Q: The target is an HTH gntR-type domain-containing protein from Micromonosporaceae: MAKSKTQSLIDDISTQIASGRLKPGDRLPSTAELREQYGVSITVVRNAVQWLKAKGLVEGLSGVGVFVVEHGEPPSS

The starting binder is an antibody Fv: VH: QVQLQQSGAELMKPGASVKISCKATGYDFVFSLLEWVKQRPGHGLEWIGEIEDENGETHYNEKFKGKATFTADKSSNTAYMQLSSLTSEDSAVYYCARNTEVDGKRQRYWGQGTSVTVSS VL: DIKMTQSPSSMYASLGERVTITCKASQDISNLLNWFQQKPGKSPKTLIYRTSNLADGVPSRFSGSGSGQDYSLTISSLEYEDMGIYYCLQAEYLPKTFGSGTKLEIK

A model of the two together, with the target as the first chain:
Amino acid sequence: MAKSKTQSLIDDISTQIASGRLKPGDRLPSTAELREQYGVSITVVRNAVQWLKAKGLVEGLSGVGVFVVEHGEPPSS
Amino acid sequence: QVQLQQSGAELMKPGASVKISCKATGYDFVFSLLEWVKQRPGHGLEWIGEIEDENGETHYNEKFKGKATFTADKSSNTAYMQLSSLTSEDSAVYYCARNTEVDGKRQRYWGQGTSVTVSS
Amino acid sequence: DIKMTQSPSSMYASLGERVTITCKASQDISNLLNWFQQKPGKSPKTLIYRTSNLADGVPSRFSGSGSGQDYSLTISSLEYEDMGIYYCLQAEYLPKTFGSGTKLEIK
Repeated sequence: MAKSKTQSLIDDISTQIASGRLKPGDRLPSTAELREQYGVSITVVRNAVQWLKAKGLVEGLSGVGVFVVEHGEPPSS
Repeated sequence: QVQLQQSGAELMKPGASVKISCKATGYDFVFSLLEWVKQRPGHGLEWIGEIEDENGETHYNEKFKGKATFTADKSSNTAYMQLSSLTSEDSAVYYCARNTEVDGKRQRYWGQGTSVTVSS
Repeated sequence: DIKMTQSPSSMYASLGERVTITCKASQDISNLLNWFQQKPGKSPKTLIYRTSNLADGVPSRFSGSGSGQDYSLTISSLEYEDMGIYYCLQAEYLPKTFGSGTKLEIK
């Protein structure tokens, strides 16, 4: 069974975050770079990034880019 | 082996339409926009546009809007470009291309080209 | 549309020479610049993607560099098989746009 292109992009970026290849504070590749690198449409990129934001894995900084975040849970002792 | 197999050469009359196919074979890729490129004899390369076969999203170079129409059949891994109202300026070699991953590296693969000749 | 000014348009070089071809974009393209080689009667072949990444199967004598608006392709030691036409392609903005090409001939 083939995954959707959106799910495949999500999985690949999620794996890079989980493995530490993309570290907290790292900038994700731009929308244009993701389109070219993965060979997918802008809609696929937007949907994948929106999912990653919704899961708390990345956050957008207006005019700067999209960045990997640490999990947003409150600190524990 | 990844291959983009294009349909054969076409000899066309002015005013006609032609449909060029591009079929991906060799293995199943998840990541692949299909792009179309024009090369006239003695001229460089021109990007015509792209189609996302999963959702049908297209982007056309404005120079080719109304000239080129993209479609795709993802069940057969085949994309099509139709050129309408052919003139001698449409005589060219047309390439399809797509990014694909081979051995963990992403690179662009090109079809072998389809020659379209428009004669009076 | 982004203009890609490629130079030179043609050149002669000797075997073993270092060859450099340049592309200048009309605005910053954020390193989304690819290089292709085309031999007569053949499809284009990818040499370099994203400025400096060597495509699979491309000899290590090819390299790419640049940033912003200015990019170059270098062949460290020219070989006979390197004759052909070289194109750059920017992929930061749609429509994607090619340079006009550089015809490389060996003297």

Where do they meet?

A: All structures and outcomes here come from computation rather than experiment. Numbering is sequential along each chain; H: and L: mark the binder's heavy and light chains, and target residues have no prefix. The site runs from A32 through a loop at G39–S41 into the next helix, and also includes S4 and K5.

Q: H:V30 rests against K5. Is H:V30I a replacement I'd regret ordering?

A: Not really; predicted binding is about unchanged, so the start remains the running best. Isoleucine only grazes K3, K5 and S8, and its extra carbon apparently adds little.

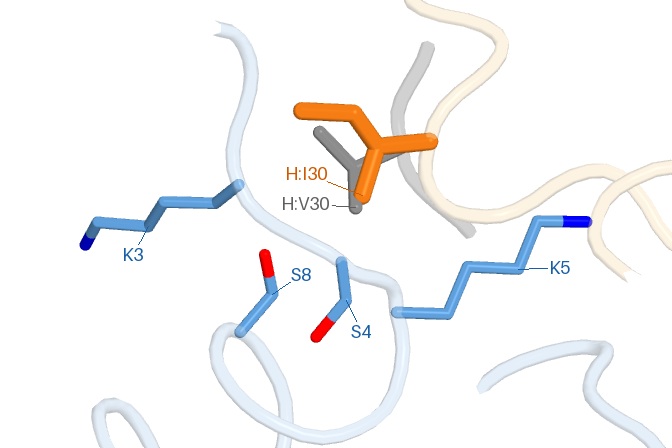
H:V30I near K3, S4, K5 and S8, with the old side chain gray, the new one orange and target residues blue. The close-ups each come from a single predicted structure, whose polar contacts are dashed; the description keeps to bonds found in a majority of the models.

Q: L:L32 lies against A32, E33 and E36. Should L:L32T be considered a downgrade?

A: Yes, a predicted downgrade, with no reliable pose to inspect. Shorter, more polar threonine may cover this stretch of helix less well.

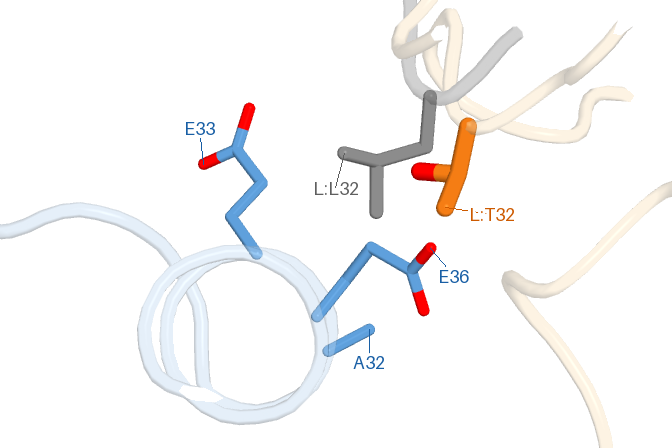
L:L32T beside A32, E33 and E36.

Q: H:R108 forms a salt bridge with E36, which L:A91 also touches. Does H:R108K/L:A91H improve affinity?

A: No, predicted affinity drops, and the new contacts are uncertain. Histidine might crowd E36, or lysine might miss arginine's pairing geometry.

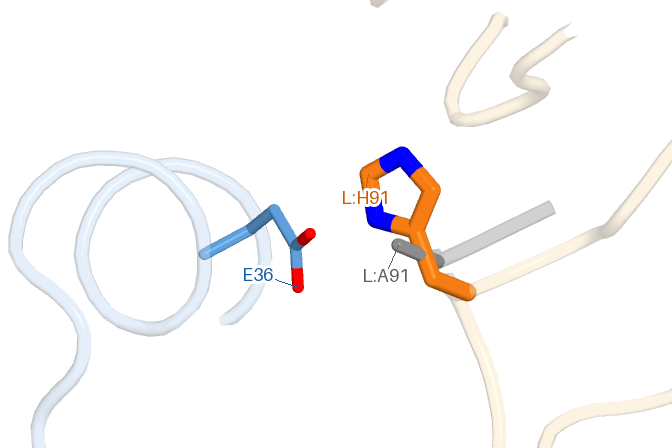
L:A91H next to E36.

Q: H:D53 makes a salt bridge with K5, and L:K96 makes one with E36. After H:D53W/L:K96N, how well does the antibody bind?

A: Less well than before, by prediction. The pose is unresolved, but neutral replacements cannot keep either salt bridge, and either loss could matter.

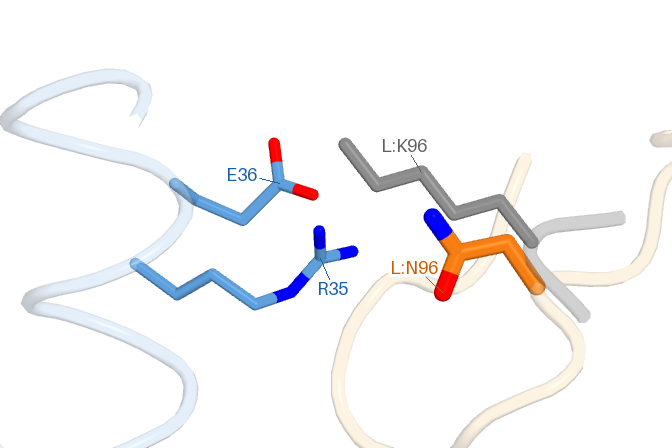
L:K96N near R35 and E36.

Q: H:L33 lies along G39–S41, hydrogen-bonding backbone to backbone with G39. H:R106 contacts Q37 and Y38 and bonds to their backbones. Assume H:L33F/H:R106M were introduced. Is binding predicted to drop?

A: Yes, it is predicted to drop. Without a dependable structure, crowding by the ring and loss of arginine's hydrogen bonds are only possibilities.

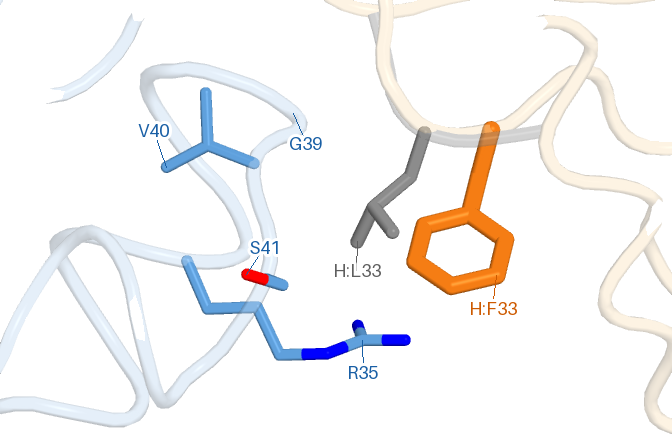
H:L33F with R35, G39, V40 and S41.

Q: H:E54 touches S4 and K5 and bonds to K5's backbone, while L:A91 meets E36. Would I regret ordering H:E54K/L:A91S?

A: Probably; computed binding gets worse, and the placement is unclear. Lysine may repel K5, or serine's hydroxyl may disturb the groups around E36.

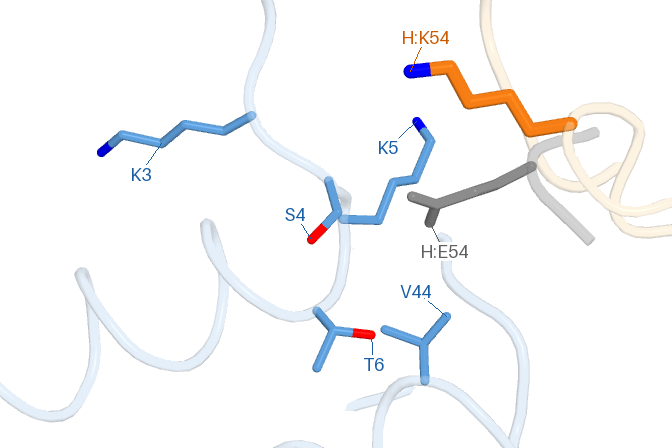
H:E54K near S4, K5 and V44.

Q: H:L33 covers the target's loop, and L:R50 brushes Q37. Is H:L33K/L:R50I a downgrade from the running best?

A: Yes, it is modelled as a downgrade, though no trustworthy pose emerges. Burying lysine's charge against the loop could be costly, but the lost arginine may contribute.

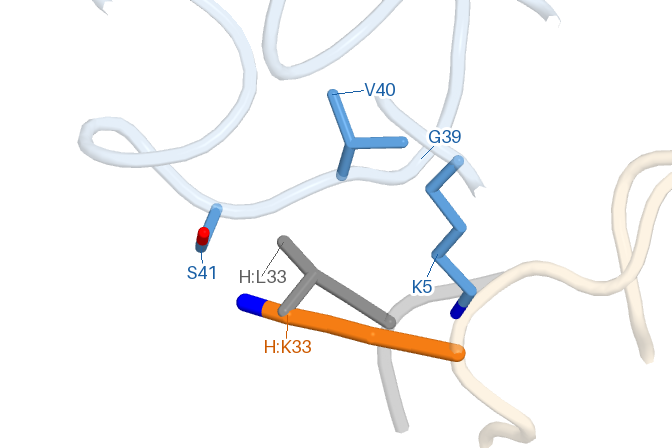
H:L33K with K5, G39, V40 and S41.

Q: H:S32 skims K5, Y38 and G39, while H:E52 pairs with K5 and bonds to S41's backbone. Does H:S32T/H:E52L improve affinity?

A: No, affinity is expected to fall. The geometry is in doubt; leucine cannot make glutamate's polar contacts, and threonine's added bulk could also matter.

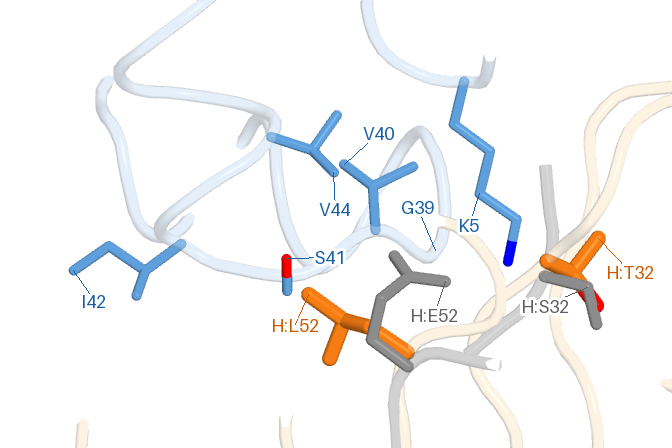
H:S32T/H:E52L laid onto the running best's pose, near K5, G39 and S41.

Q: H:E50 forms a salt bridge with R35, and H:L33 sits on G39–S41. How good is binding after H:L33Q/H:E50D?

A: Probably poorer than before, according to a prediction that leaves the contacts unsettled. Aspartate may fall short of R35, or polar glutamine may suit the loop less well.

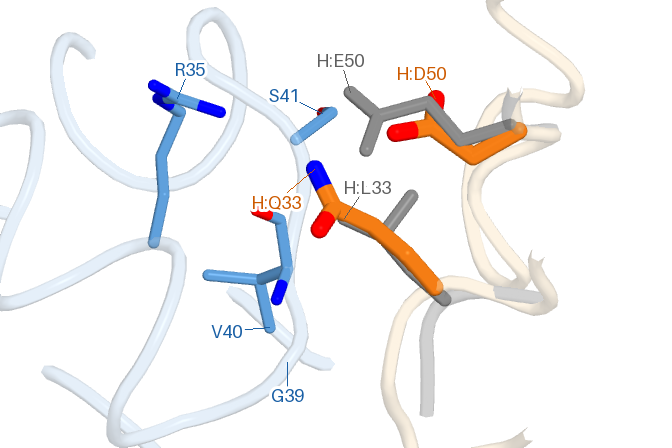
H:L33Q/H:E50D overlaid on the running best's pose, beside R35 and G39–S41.

Q: Assume H:V30I/H:L33F were introduced, at the contacts with K5 and the loop respectively. Is binding predicted to drop?

A: Yes, a drop is predicted, again without a clear pose. Since H:V30I alone is about neutral, suspicion falls on phenylalanine, perhaps too bulky for the close backbone approach to G39.

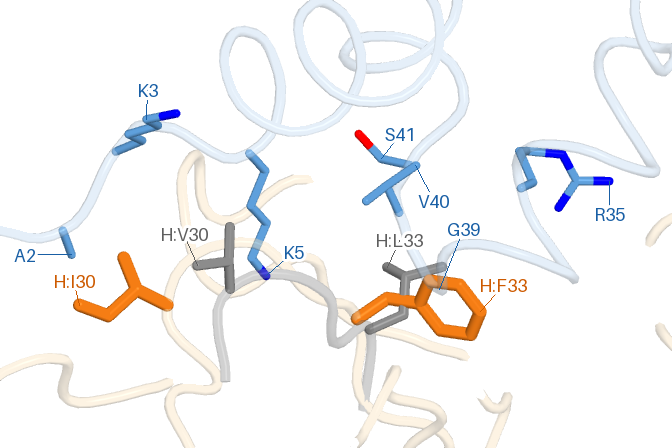
H:V30I/H:L33F placed on the running best's pose, near K5 and G39–S41.

Q: H:F31 lightly contacts K5 and G39, and L:L94 leans on R35. Is H:F31M/L:L94I an order I'd regret?

A: Not really; modelled binding is about level, and neither replacement is kept. Methionine settles against K5 while isoleucine eases away from R35, so small effects may cancel.

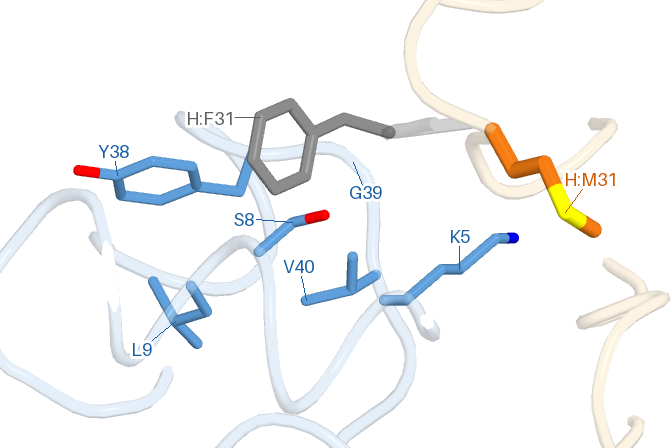
H:F31M among K5, S8, L9 and Y38.

Q: H:R106 lies against Q37 and Y38, bonding to their backbones. Should H:R106T count as a downgrade?

A: No, it is a predicted upgrade and becomes the running best. Threonine only grazes E36 and Q37, but H:E101 now meets Q37 and Y38, and H:S32 meets K5. Removing the long arginine may let neighbors settle closer. However, H:E52 and H:D53 lose their salt bridges to K5, so the contacts explain the gain only partly.

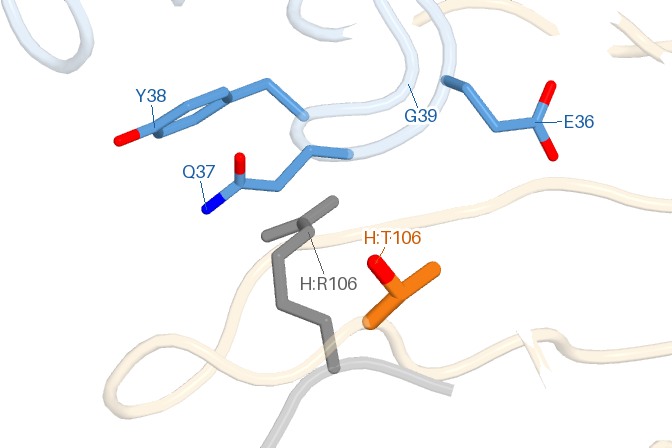
H:R106T beside E36, Q37, Y38 and G39.

Q: H:G104 just reaches Q37, and L:L32 covers A32, E33 and E36. Does adding H:G104S/L:L32F improve affinity?

A: No, predicted affinity drops sharply, and the candidate cannot be placed reliably. The ring may crowd the helix, or the binder's loop may need glycine's backbone freedom.

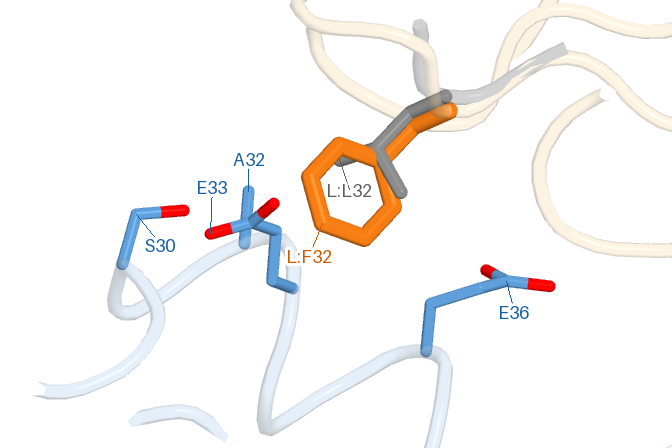
L:L32F superimposed on the running best's pose, near S30, A32, E33 and E36.

Q: H:E52 now touches S41 and V44. H:E101 touches Q37 and Y38, close to the similarly negative D12. After H:E52D/H:E101Y, how well does the antibody bind?

A: Better than before, by prediction, and both replacements carry forward. H:D52 forms a salt bridge with K5 and a hydrogen bond with S41. H:Y101 lies against D12, Q37 and Y38, while H:T106 gains a bond to Q37's backbone. Restored charge pairing and relief of repulsion are both plausible, but their shares cannot be separated.

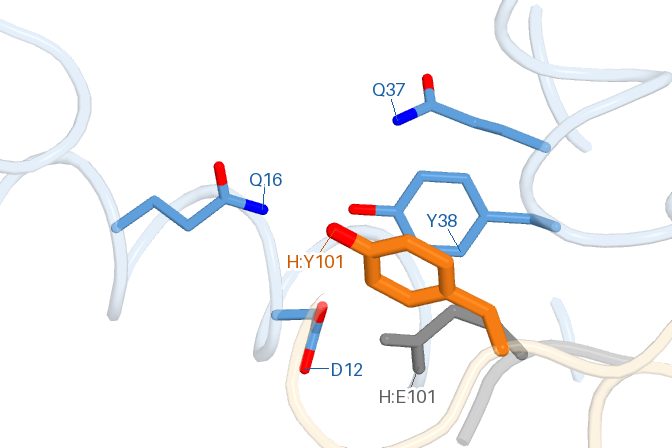
H:E101Y with D12, Q16, Q37 and Y38.

Q: H:F31 brushes K5, and H:Y101 contacts D12, Q37 and Y38. Assume H:F31Y/H:Y101F were introduced. Is binding predicted to drop?

A: No, it is predicted to stay level, so the running best stands. H:Y31 touches S8 and Y38 and bonds to S8's backbone; H:F101 keeps Q37 and Y38 but loses D12. The ring at H:101 may matter more than its hydroxyl, or the changes may offset each other.

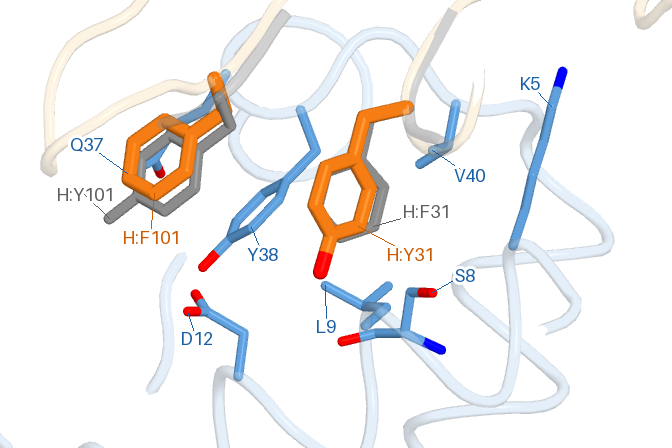
H:F31Y/H:Y101F near S8, D12, Q37 and Y38.

Q: H:V30 now rests on K5 and S8, and H:N99 hydrogen-bonds to E36's backbone and side chain. Would I regret ordering H:V30I/H:N99L?

A: No, predicted binding improves greatly, and both are kept. H:L99 fits against E36 and G39, while H:I30 only skims K5 and S8. H:R108 regains its salt bridge with E36, though L:L32 loses its contact there. Nonpolar packing may serve better at H:99 than hydrogen bonds, since E36 has other polar partners. H:V30I's earlier neutrality points toward leucine, but no candidate isolates it.

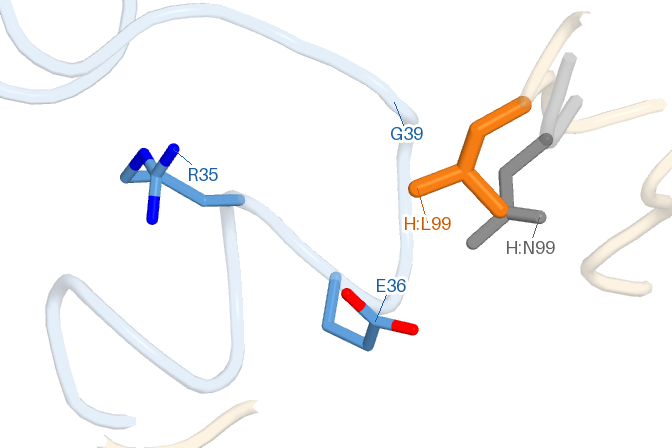
H:N99L beside R35, E36 and G39.

Q: Which design is best overall?

A: The one carrying H:V30I/H:E52D/H:N99L/H:E101Y/H:R106T, predicted to bind far better than the start: VH: QVQLQQSGAELMKPGASVKISCKATGYDFIFSLLEWVKQRPGHGLEWIGEIDDENGETHYNEKFKGKATFTADKSSNTAYMQLSSLTSEDSAVYYCARLTYVDGKTQRYWGQGTSVTVSS VL: DIKMTQSPSSMYASLGERVTITCKASQDISNLLNWFQQKPGKSPKTLIYRTSNLADGVPSRFSGSGSGQDYSLTISSLEYEDMGIYYCLQAEYLPKTFGSGTKLEIK

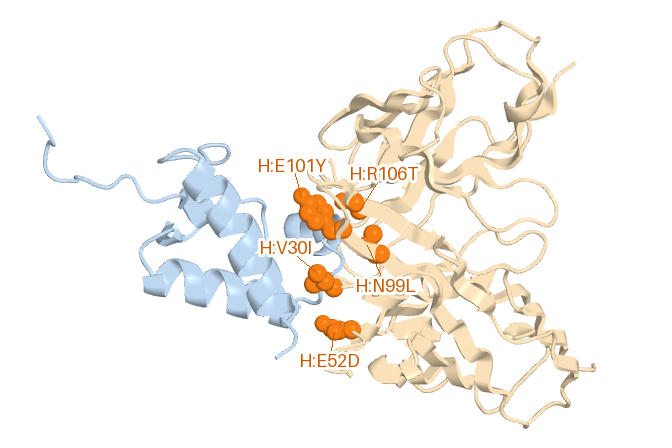
The whole final complex, with the target pale blue, the binder pale orange and side chains that differ from the start as orange spheres.

Q: What does this target want from a binder?

A: The predictions favor matched charges around snug packing. Acidic H:D52 and H:D53 face K5, H:E50 faces R35, and basic H:R108 and L:K96 join L:N34 around E36. H:E54 bonds to K5's backbone, and H:E57 to S41 and T43.

For packing, they favor leucines at H:33 and H:99 by G39, and at L:32 by A32 and E33. Aromatic H:F31 and H:Y101 meet Y38, while Q37 appears better served by small H:T106 than by arginine.

They disfavor phenylalanine at H:33 and threonine at L:32. More tentatively, because the evidence comes from paired replacements, they argue against polar residues at H:33, extra bulk at L:32 or L:91, positive charge beside K5 and negative charge beside D12.